Side-chain changes in an antibody Fv directed at a glutaredoxin-like protein

The site on the target, a glutaredoxin-like protein from Actinomycetes, posed a problem of mixed chemistry. Aromatic rings and prolines lay among acidic, basic and amide side chains, many of them in loops. A binder had to cover nonpolar surface while compensating any polar group that it removed from water.

Target sequence: MADSQASTSPQSSDRQAIEVYWRPGCPFCRRLMRALRGSGLTLREVNIWEDAEAAARVRSVADGNETVPTVFIGDRALVNPSSRQVFAAIGHQPPPRLWDRLRGR

Starting Fv, heavy-chain and light-chain variable domains: VH: EVQLVESGGGLVQPGGSLRLSCATSGYDISNLWLHWMRQAPGKGLEWVAGIFAGRSFISYADSVKGRFTISVDKSKNTLYLQMNSLRAEDTAVYYCARLQYYGGPRSNANRNVWGQGTLVTVSS VL: DIQMTQSPSSLSASVGDRVTITCRASQDIEKSLNWYQQKPGKAPKLLIYYAKRLQSGVPSRFSGSGSGTDYTLTISSLQPEDFATYYCQQDYTNIYTFGAGTKVEIK

This is the structural model for those sequences.
């Protein structure tokens, strides 16, 4: 799929739909979702084990694999991203405390 | 069809080095978690290291940190394990593995796939 | 690291027996527990993932249960091909650990 820019409103990142596709028992999903929730972002969390269309959507962007976590921002997909990569994709600066922790400060 | 084939095992003295290769076929490794496991003769399974090739996320078992390096060459579709400062307790059959856990009713199972293993013997 | 204590270390059983193998984690692993079967000279084969989900192609006589720290693999009626070593493995963290294994032998 093309690297389509996600259409994000500059008005409020709290209202932007950030979709995190995950599965139960996934340590990387837990780590990513914890970091994103701690930043004040509103997440739509989609369990691909309970949603066959969600699993298919992940396979469409991960070479046929159900690789999670996968983050969607509109049409843009980030497969197993870091929280920093998600923040960069939406143009969001996290709260200073969170940023300091991510950098070891 | 997905296949993993390990190579590079052999006899090595303590303190020596060895590089294992895992040739992958039937898929692009860019969006997958890949792992090395090992099993000492007559003993149980032990996880050694894991890598996410897409962004080089890497983790190691404490027993090998600082001595072993996991890596991927995407152009060759090959996973590597560089083993340095080898010890007798590193003697084992080493497996490469692709671990994928599917749960949906329409999942196409890219199965949990292991290679057949390559023997590393560290002997003084 | 999360320690996985598996018991028994070995057992003898006859075809048709009900076999139960247990695995205890050193902390709550929230059902992030897998079961593998391994036969001599072969790579391990996944049987159960996420405590109780049966992997595709695995016979229904295999089942898993448990939560928190305590997990069980059950073979409801042992078959000749089930004589093997069984391992539990946690993937609750990105540092995986296995139990020591349970060897199931013919009586």

Residues were numbered sequentially along each chain, without an antibody numbering scheme. All structures and binding effects were computational predictions, and nothing was measured. In each round, changes chosen by a script were applied to the incumbent, the best design so far.

Round 1. Heavy-chain R55Q was combined with light-chain S32T, D91G and I95T, and predicted binding moved sharply downward. In CDR-H2, R55 had lain against target N80, P81 and S82 and hydrogen-bonded to the N80 backbone. Light-chain S32 and D91 had only grazed the region around target G25, and light-chain I95 had made no stable contact. The variant could not be placed reliably on the target, so the loss could not be traced to any one change.

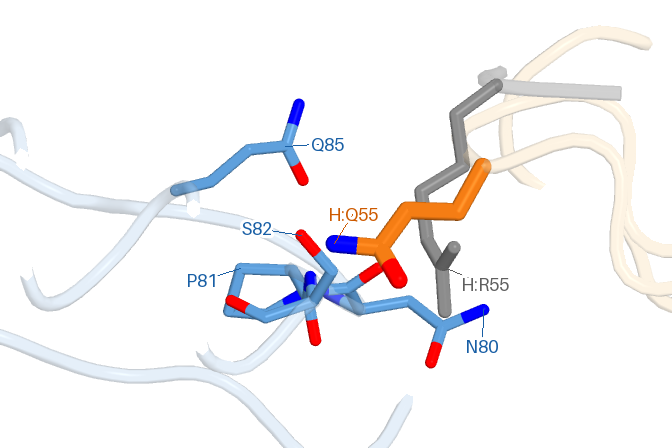
Heavy-chain R55Q overlaid on the earlier design's pose near target N80, P81, S82 and Q85, with the old side chain in gray, the new in orange and target residues in blue. These views use one predicted model apiece and draw its polar contacts as dashes; only those that persist from model to model count as bonds in the text.

Round 2. The heavy-chain F57Y variant was expected to bind on par with the incumbent. Either ring at this CDR-H2 position rested against target F28, and the added hydroxyl found no hydrogen-bond partner on the target. The change was not retained.

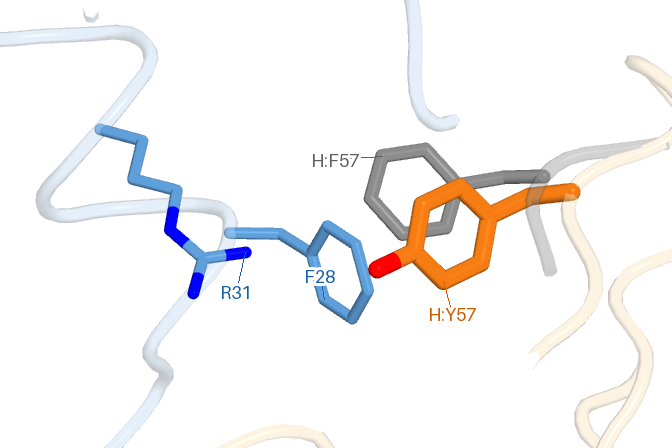
Heavy-chain F57Y beside target F28 and R31.

Round 3. Heavy-chain N31D, R55Y and R98L with light-chain Y92M were predicted to disfavor complex formation strongly. The original residues had hydrogen-bonded to target D63, N80, N65 and R30, respectively, and no dependable pose emerged for the variant. Placing a carboxylate near target D63 while removing two arginine donors may have been costly, but these effects were not separated.

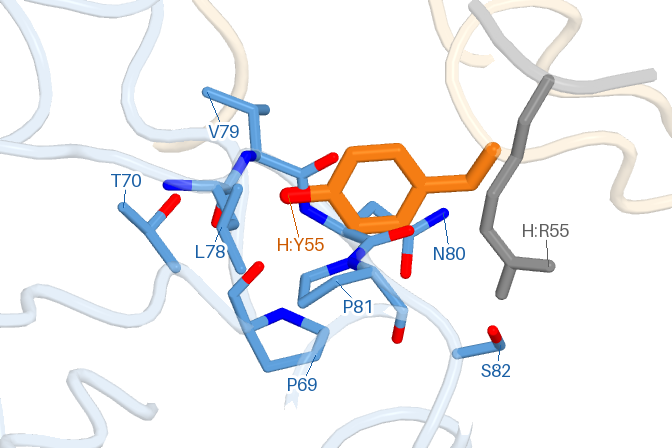
Heavy-chain R55Y overlaid on the earlier design's pose near target V79, N80, P81 and S82.

Round 4. Light-chain N94Y was classed as affinity-enhancing in the prediction. The CDR-L3 asparagine had contacted only target F28, whereas tyrosine spanned P27, F28 and R31. A broad ring probably suited this helical patch because proline, phenylalanine and the aliphatic stem of arginine all offer nonpolar surface. Light-chain S32 also gained a hydrogen bond to the target G25 backbone. The variant became the incumbent.

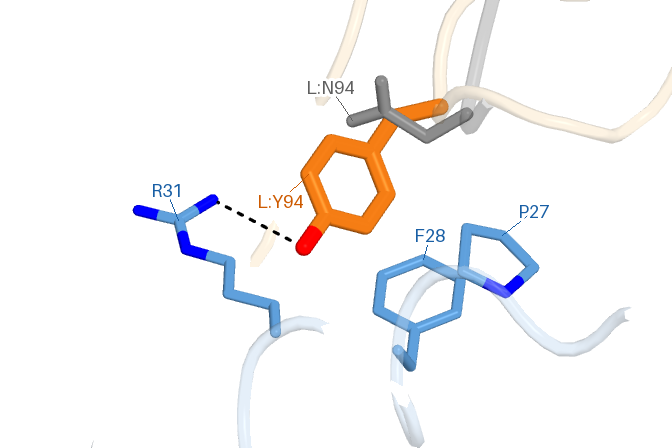
Light-chain N94Y beside target P27, F28 and R31.

Round 5. For heavy-chain N31F and S107R with light-chain Y49F and Y94F, the prediction was, in a word, better. In CDR-H1, F31 kept the backbone hydrogen bond to target T67 and added packing against A62, D63 and V79 that the incumbent lacked. Heavy-chain R107 made no lasting contact where serine had brushed target E66. Both light-chain phenylalanines preserved the tyrosines' contacts, F49 with target W49 and F94 with target P27, F28 and R31.

Elsewhere, heavy-chain Y27 gained contact with target G64 and N65, heavy-chain R55 recovered its bond to the target N80 backbone, and light-chain S32 lost its bond to target G25. Nonpolar burial by F31 was a plausible source of the gain, although no variant isolated it. All four changes were carried forward.

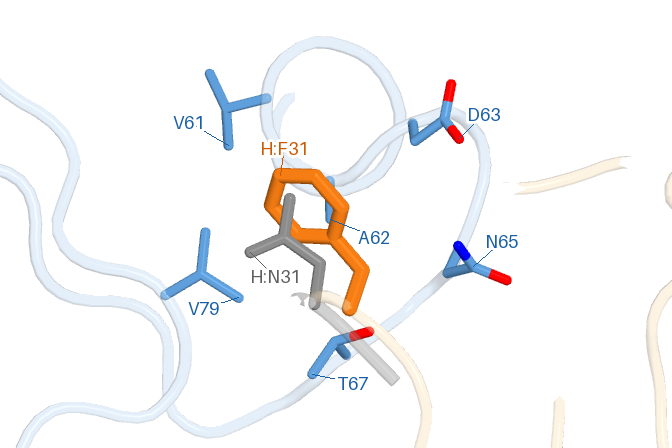
Heavy-chain N31F among target A62, D63, T67 and V79.

Round 6. With heavy-chain W33L, R55Q and Q100K and light-chain F94N, the direction of predicted binding was steeply downward. Heavy-chain L33 kept target F28 but lost N80, and light-chain N94 kept target F28 but lost P27 and R31. Heavy-chain positions 55 and 100 exchanged hydrogen bonds to the target N80 and E66 backbone for bonds to Q85 and N65, respectively. Heavy-chain R98 also lost its bond to target N65. Several losses may have accumulated, and the incumbent stood.

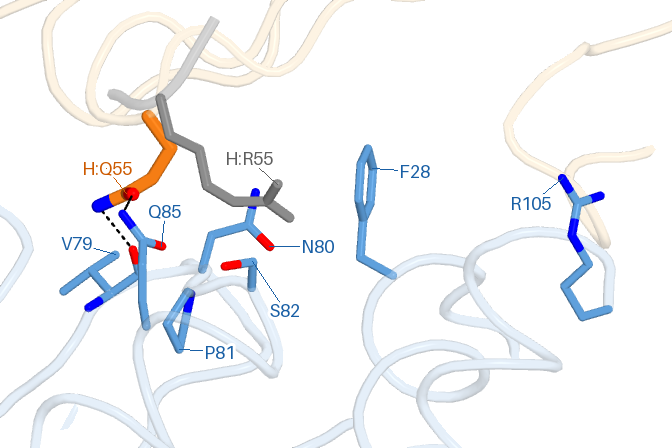
Heavy-chain R55Q near target N80, P81, S82 and Q85.

Round 7. Heavy-chain N110T was expected to bind about as well as the incumbent. This CDR-H3 asparagine had only skimmed target G64, and threonine made no persistent contact, so little appeared to be at stake. Asparagine was kept.

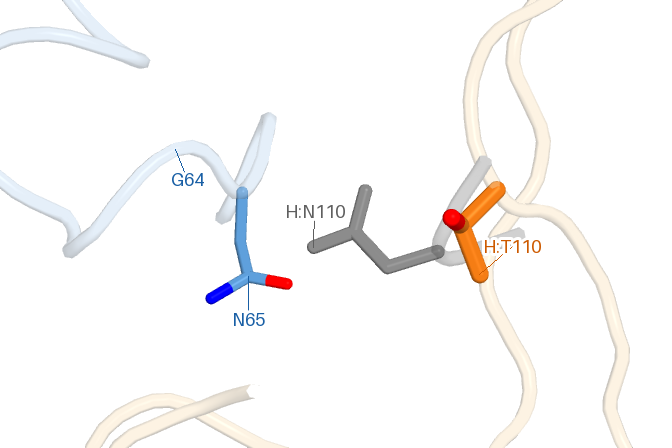
Heavy-chain N110T near target G64 and N65.

Round 8. Light-chain F94N, made alone, likely disfavored complex formation, according to the prediction. Asparagine still touched target F28 and formed a hydrogen bond to R31, but the ring's packing against P27 and R31 disappeared. The new bond apparently did not repay the lost nonpolar contact, in agreement with round 4.

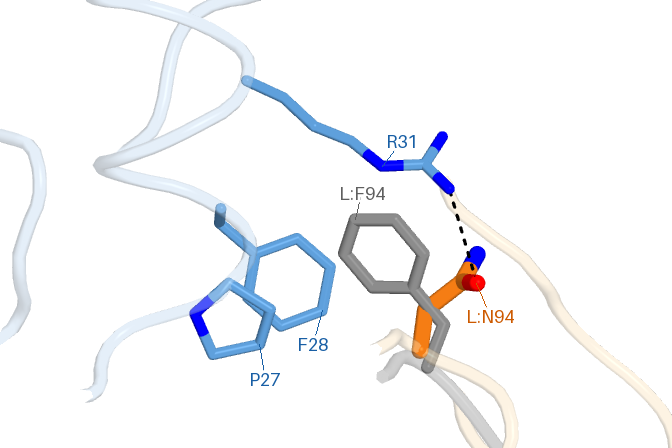
Light-chain F94N beside target P27, F28 and R31.

Round 9. The variant carrying heavy-chain Y27P, F52R, Y102L and N110Y was predicted to be affinity-lowering. Proline gave up most of the tyrosine's contact with target D63, G64 and N65. Heavy-chain L102 still met target E66, but neither it nor heavy-chain Q100 bonded to that residue's backbone any longer. Heavy-chain R52 lost target T67 while reaching F28 and hydrogen-bonding to N80 and the V68 backbone, and heavy-chain Y110 had no stable partner. Losses along the target loop from D63 to T67 seemed to outweigh the new bonds.

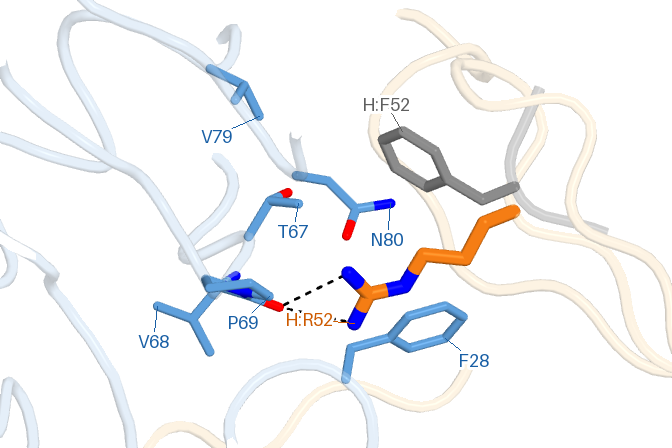
Heavy-chain F52R among target F28, T67, V68 and N80.

Round 10. The computed verdict on heavy-chain R55F was simply worse. Phenylalanine lay against target N80, P81 and Q85 but could not replace the arginine's hydrogen bond to the N80 backbone. This suggested that a flexible polar side chain suited the spot better than a rigid ring.

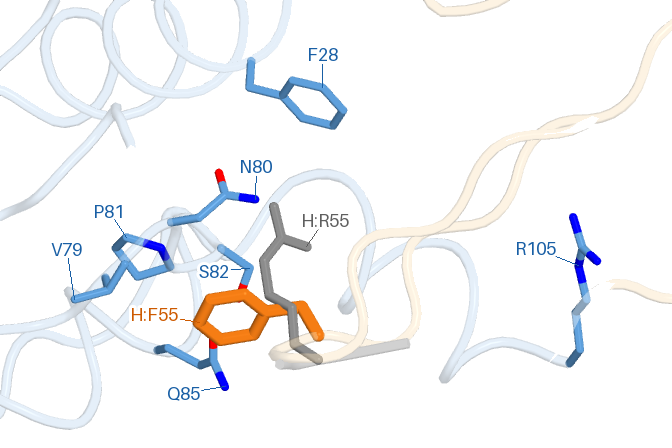
Heavy-chain R55F near target N80, P81, S82 and Q85.

Round 11. Light-chain S32I sent predicted binding sharply downward. The CDR-L1 serine had scarcely reached target G25, whereas isoleucine pressed against it, and heavy-chain Y102 lost its hydrogen bond to the target E66 backbone. Isoleucine may have exceeded the available room and disturbed the fit elsewhere.

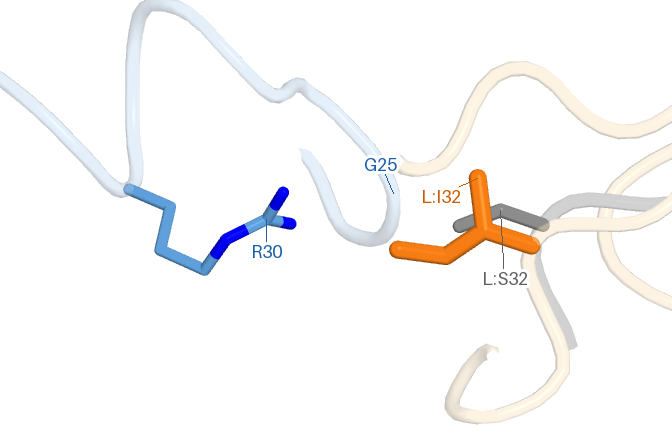
Light-chain S32I near target G25 and R30.

Round 12. For light-chain S32T, binding was expected to match the incumbent's. Threonine also packed against target G25, but the bond from heavy-chain Y102 survived, and heavy-chain R55 gained one to the target P81 backbone. Because threonine and isoleucine are both β-branched, the contrast pointed to size or the retained hydroxyl. Serine remained in place.

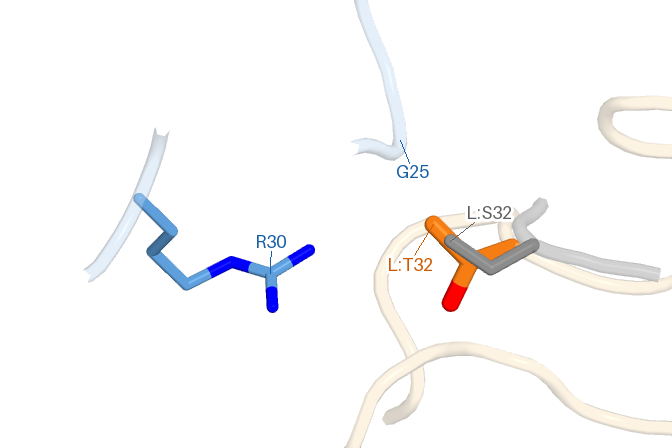
Light-chain S32T near target G25 and R30.

Round 13. Heavy-chain Q100R was predicted to disfavor complex formation. The CDR-H3 glutamine had hydrogen-bonded to the target E66 backbone, whereas arginine made only glancing contact with N65 and E66. A positive charge near a glutamate was apparently no substitute for a well-placed amide, even though heavy-chain R55 gained contacts with target F28 and P81.

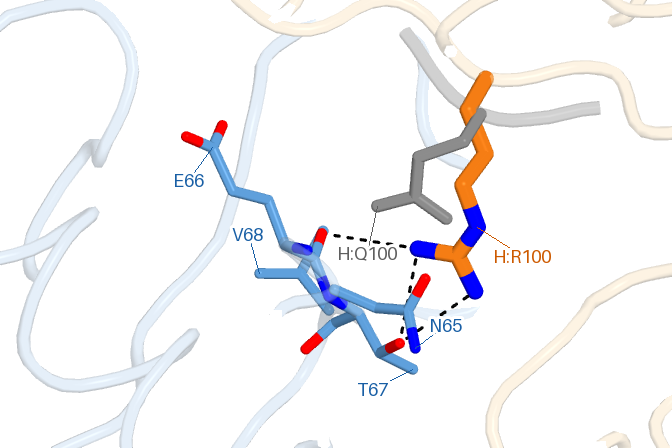
Heavy-chain Q100R near target N65, E66, T67 and V68.

Round 14. Heavy-chain R55Q, made alone, was classed as affinity-preserving in the prediction. Glutamine relinquished the contacts with target N80, P81 and S82 and hydrogen-bonded to Q85 instead. Together with round 10, this suggested that a polar contact mattered more here than charge. The incumbent kept arginine.

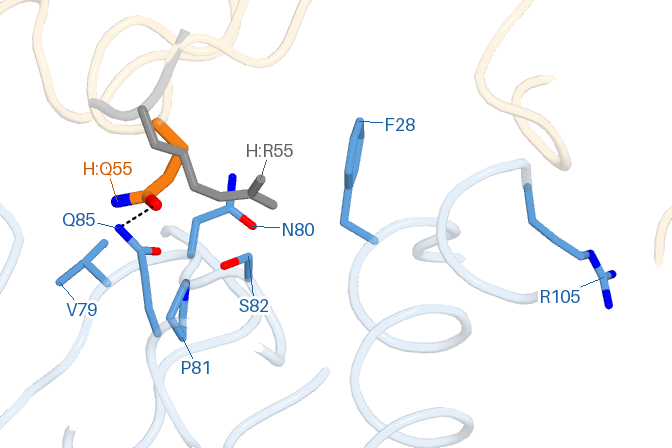
Heavy-chain R55Q beside target N80, P81, S82 and Q85.

Round 15. Heavy-chain Y102H, G103M and N108D with light-chain Y50L were, in short, predicted to be far worse. Heavy-chain H102 hydrogen-bonded to target E66, but packing against N65 was lost, as were the bonds from heavy-chain positions 100 and 102 to the E66 backbone. In CDR-L2, L50 kept target P24 and W49 but lost G25. Heavy-chain M103 made fuller contact with target W49 than glycine had, while position 108 stayed out of steady contact. The missing backbone bonds offered one explanation, though no change was tested alone.

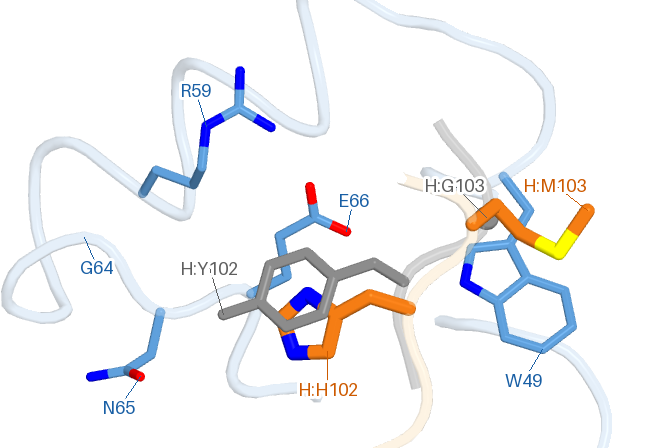
Heavy-chain Y102H and G103M near target W49, N65 and E66.

Round 16. Heavy-chain W33L moved predicted binding in neither direction appreciably. Leucine at this CDR-H1 position lost target N80 but still contacted F28, so a smaller hydrophobe appeared sufficient. The change was not adopted. Of the round 6 changes tested singly, only light-chain F94N had lowered predicted binding, and by less than the full set, which implicated heavy-chain Q100K or the combination itself in the remainder.

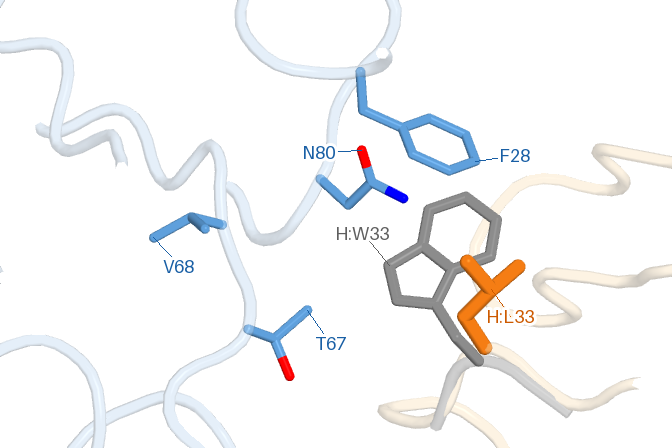
Heavy-chain W33L among target F28, T67, V68 and N80.

Round 17. The variant with heavy-chain W33D, F52W and R55Y and light-chain Y92F was expected to bind much more weakly than the incumbent. Heavy-chain D33 and Y55 had no stable contacts, W52 met target F28 in place of T67 and N80, and heavy-chain Y102 lost its bond to the target E66 backbone. Light-chain F92 preserved the tyrosine's contacts with target R30. Replacing a hydrophobe beside target F28 with a carboxylate may have been costly, but the CDR-H2 changes could equally have contributed.

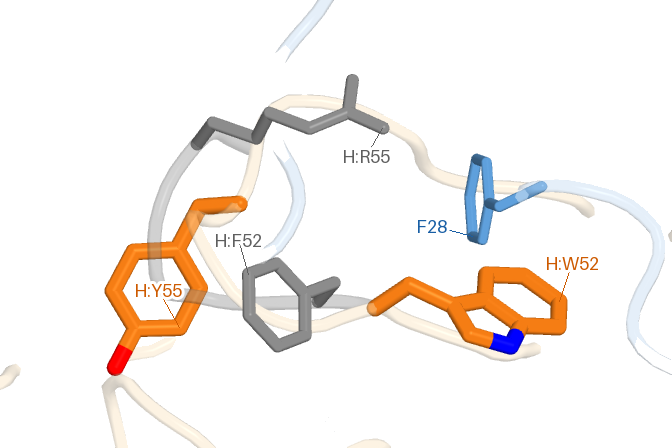
Heavy-chain R55Y and F52W with target F28, the old binder overlaid on the new pose.

The best design overall was that of round 5, which differed from the start by heavy-chain N31F and S107R and light-chain Y49F and N94F. It was predicted to bind far better than the starting Fv, and its interface was modelled with confidence.

Final Fv: VH: EVQLVESGGGLVQPGGSLRLSCATSGYDISFLWLHWMRQAPGKGLEWVAGIFAGRSFISYADSVKGRFTISVDKSKNTLYLQMNSLRAEDTAVYYCARLQYYGGPRRNANRNVWGQGTLVTVSS VL: DIQMTQSPSSLSASVGDRVTITCRASQDIEKSLNWYQQKPGKAPKLLIFYAKRLQSGVPSRFSGSGSGTDYTLTISSLQPEDFATYYCQQDYTFIYTFGAGTKVEIK

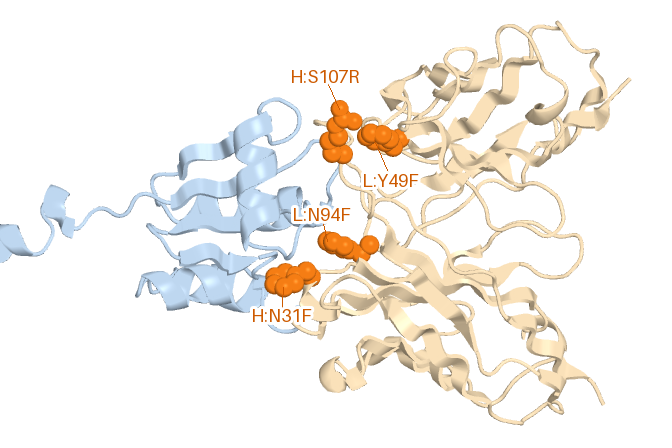
The final complex, with the target in pale blue, the binder in pale orange and side chains that differ from the start as orange spheres.

Overall, the predictions favored rings on the target's nonpolar patches and hydrogen bonds to its loop backbone. The clearest preference was for an aromatic residue at light-chain 94, across target P27, F28 and R31. Heavy-chain F31 over target A62 and V79, heavy-chain Y27 and Y102 along the target D63 to E66 loop, and light-chain Y50 beside target W49 also carried the interface, although their support came from combined changes. The favored heavy-chain pattern further included glutamine at 100 for the target E66 backbone, a hydrophobe such as tryptophan or leucine at 33, either phenylalanine or tyrosine at 57, and a flexible hydrogen-bond donor such as arginine or glutamine at 55. Light-chain 32 was best kept small and polar. The predictions argued against isoleucine there, asparagine at light-chain 94, a ring at heavy-chain 55, arginine at heavy-chain 100, and changes that cost the hydrogen bonds to the target E66 backbone.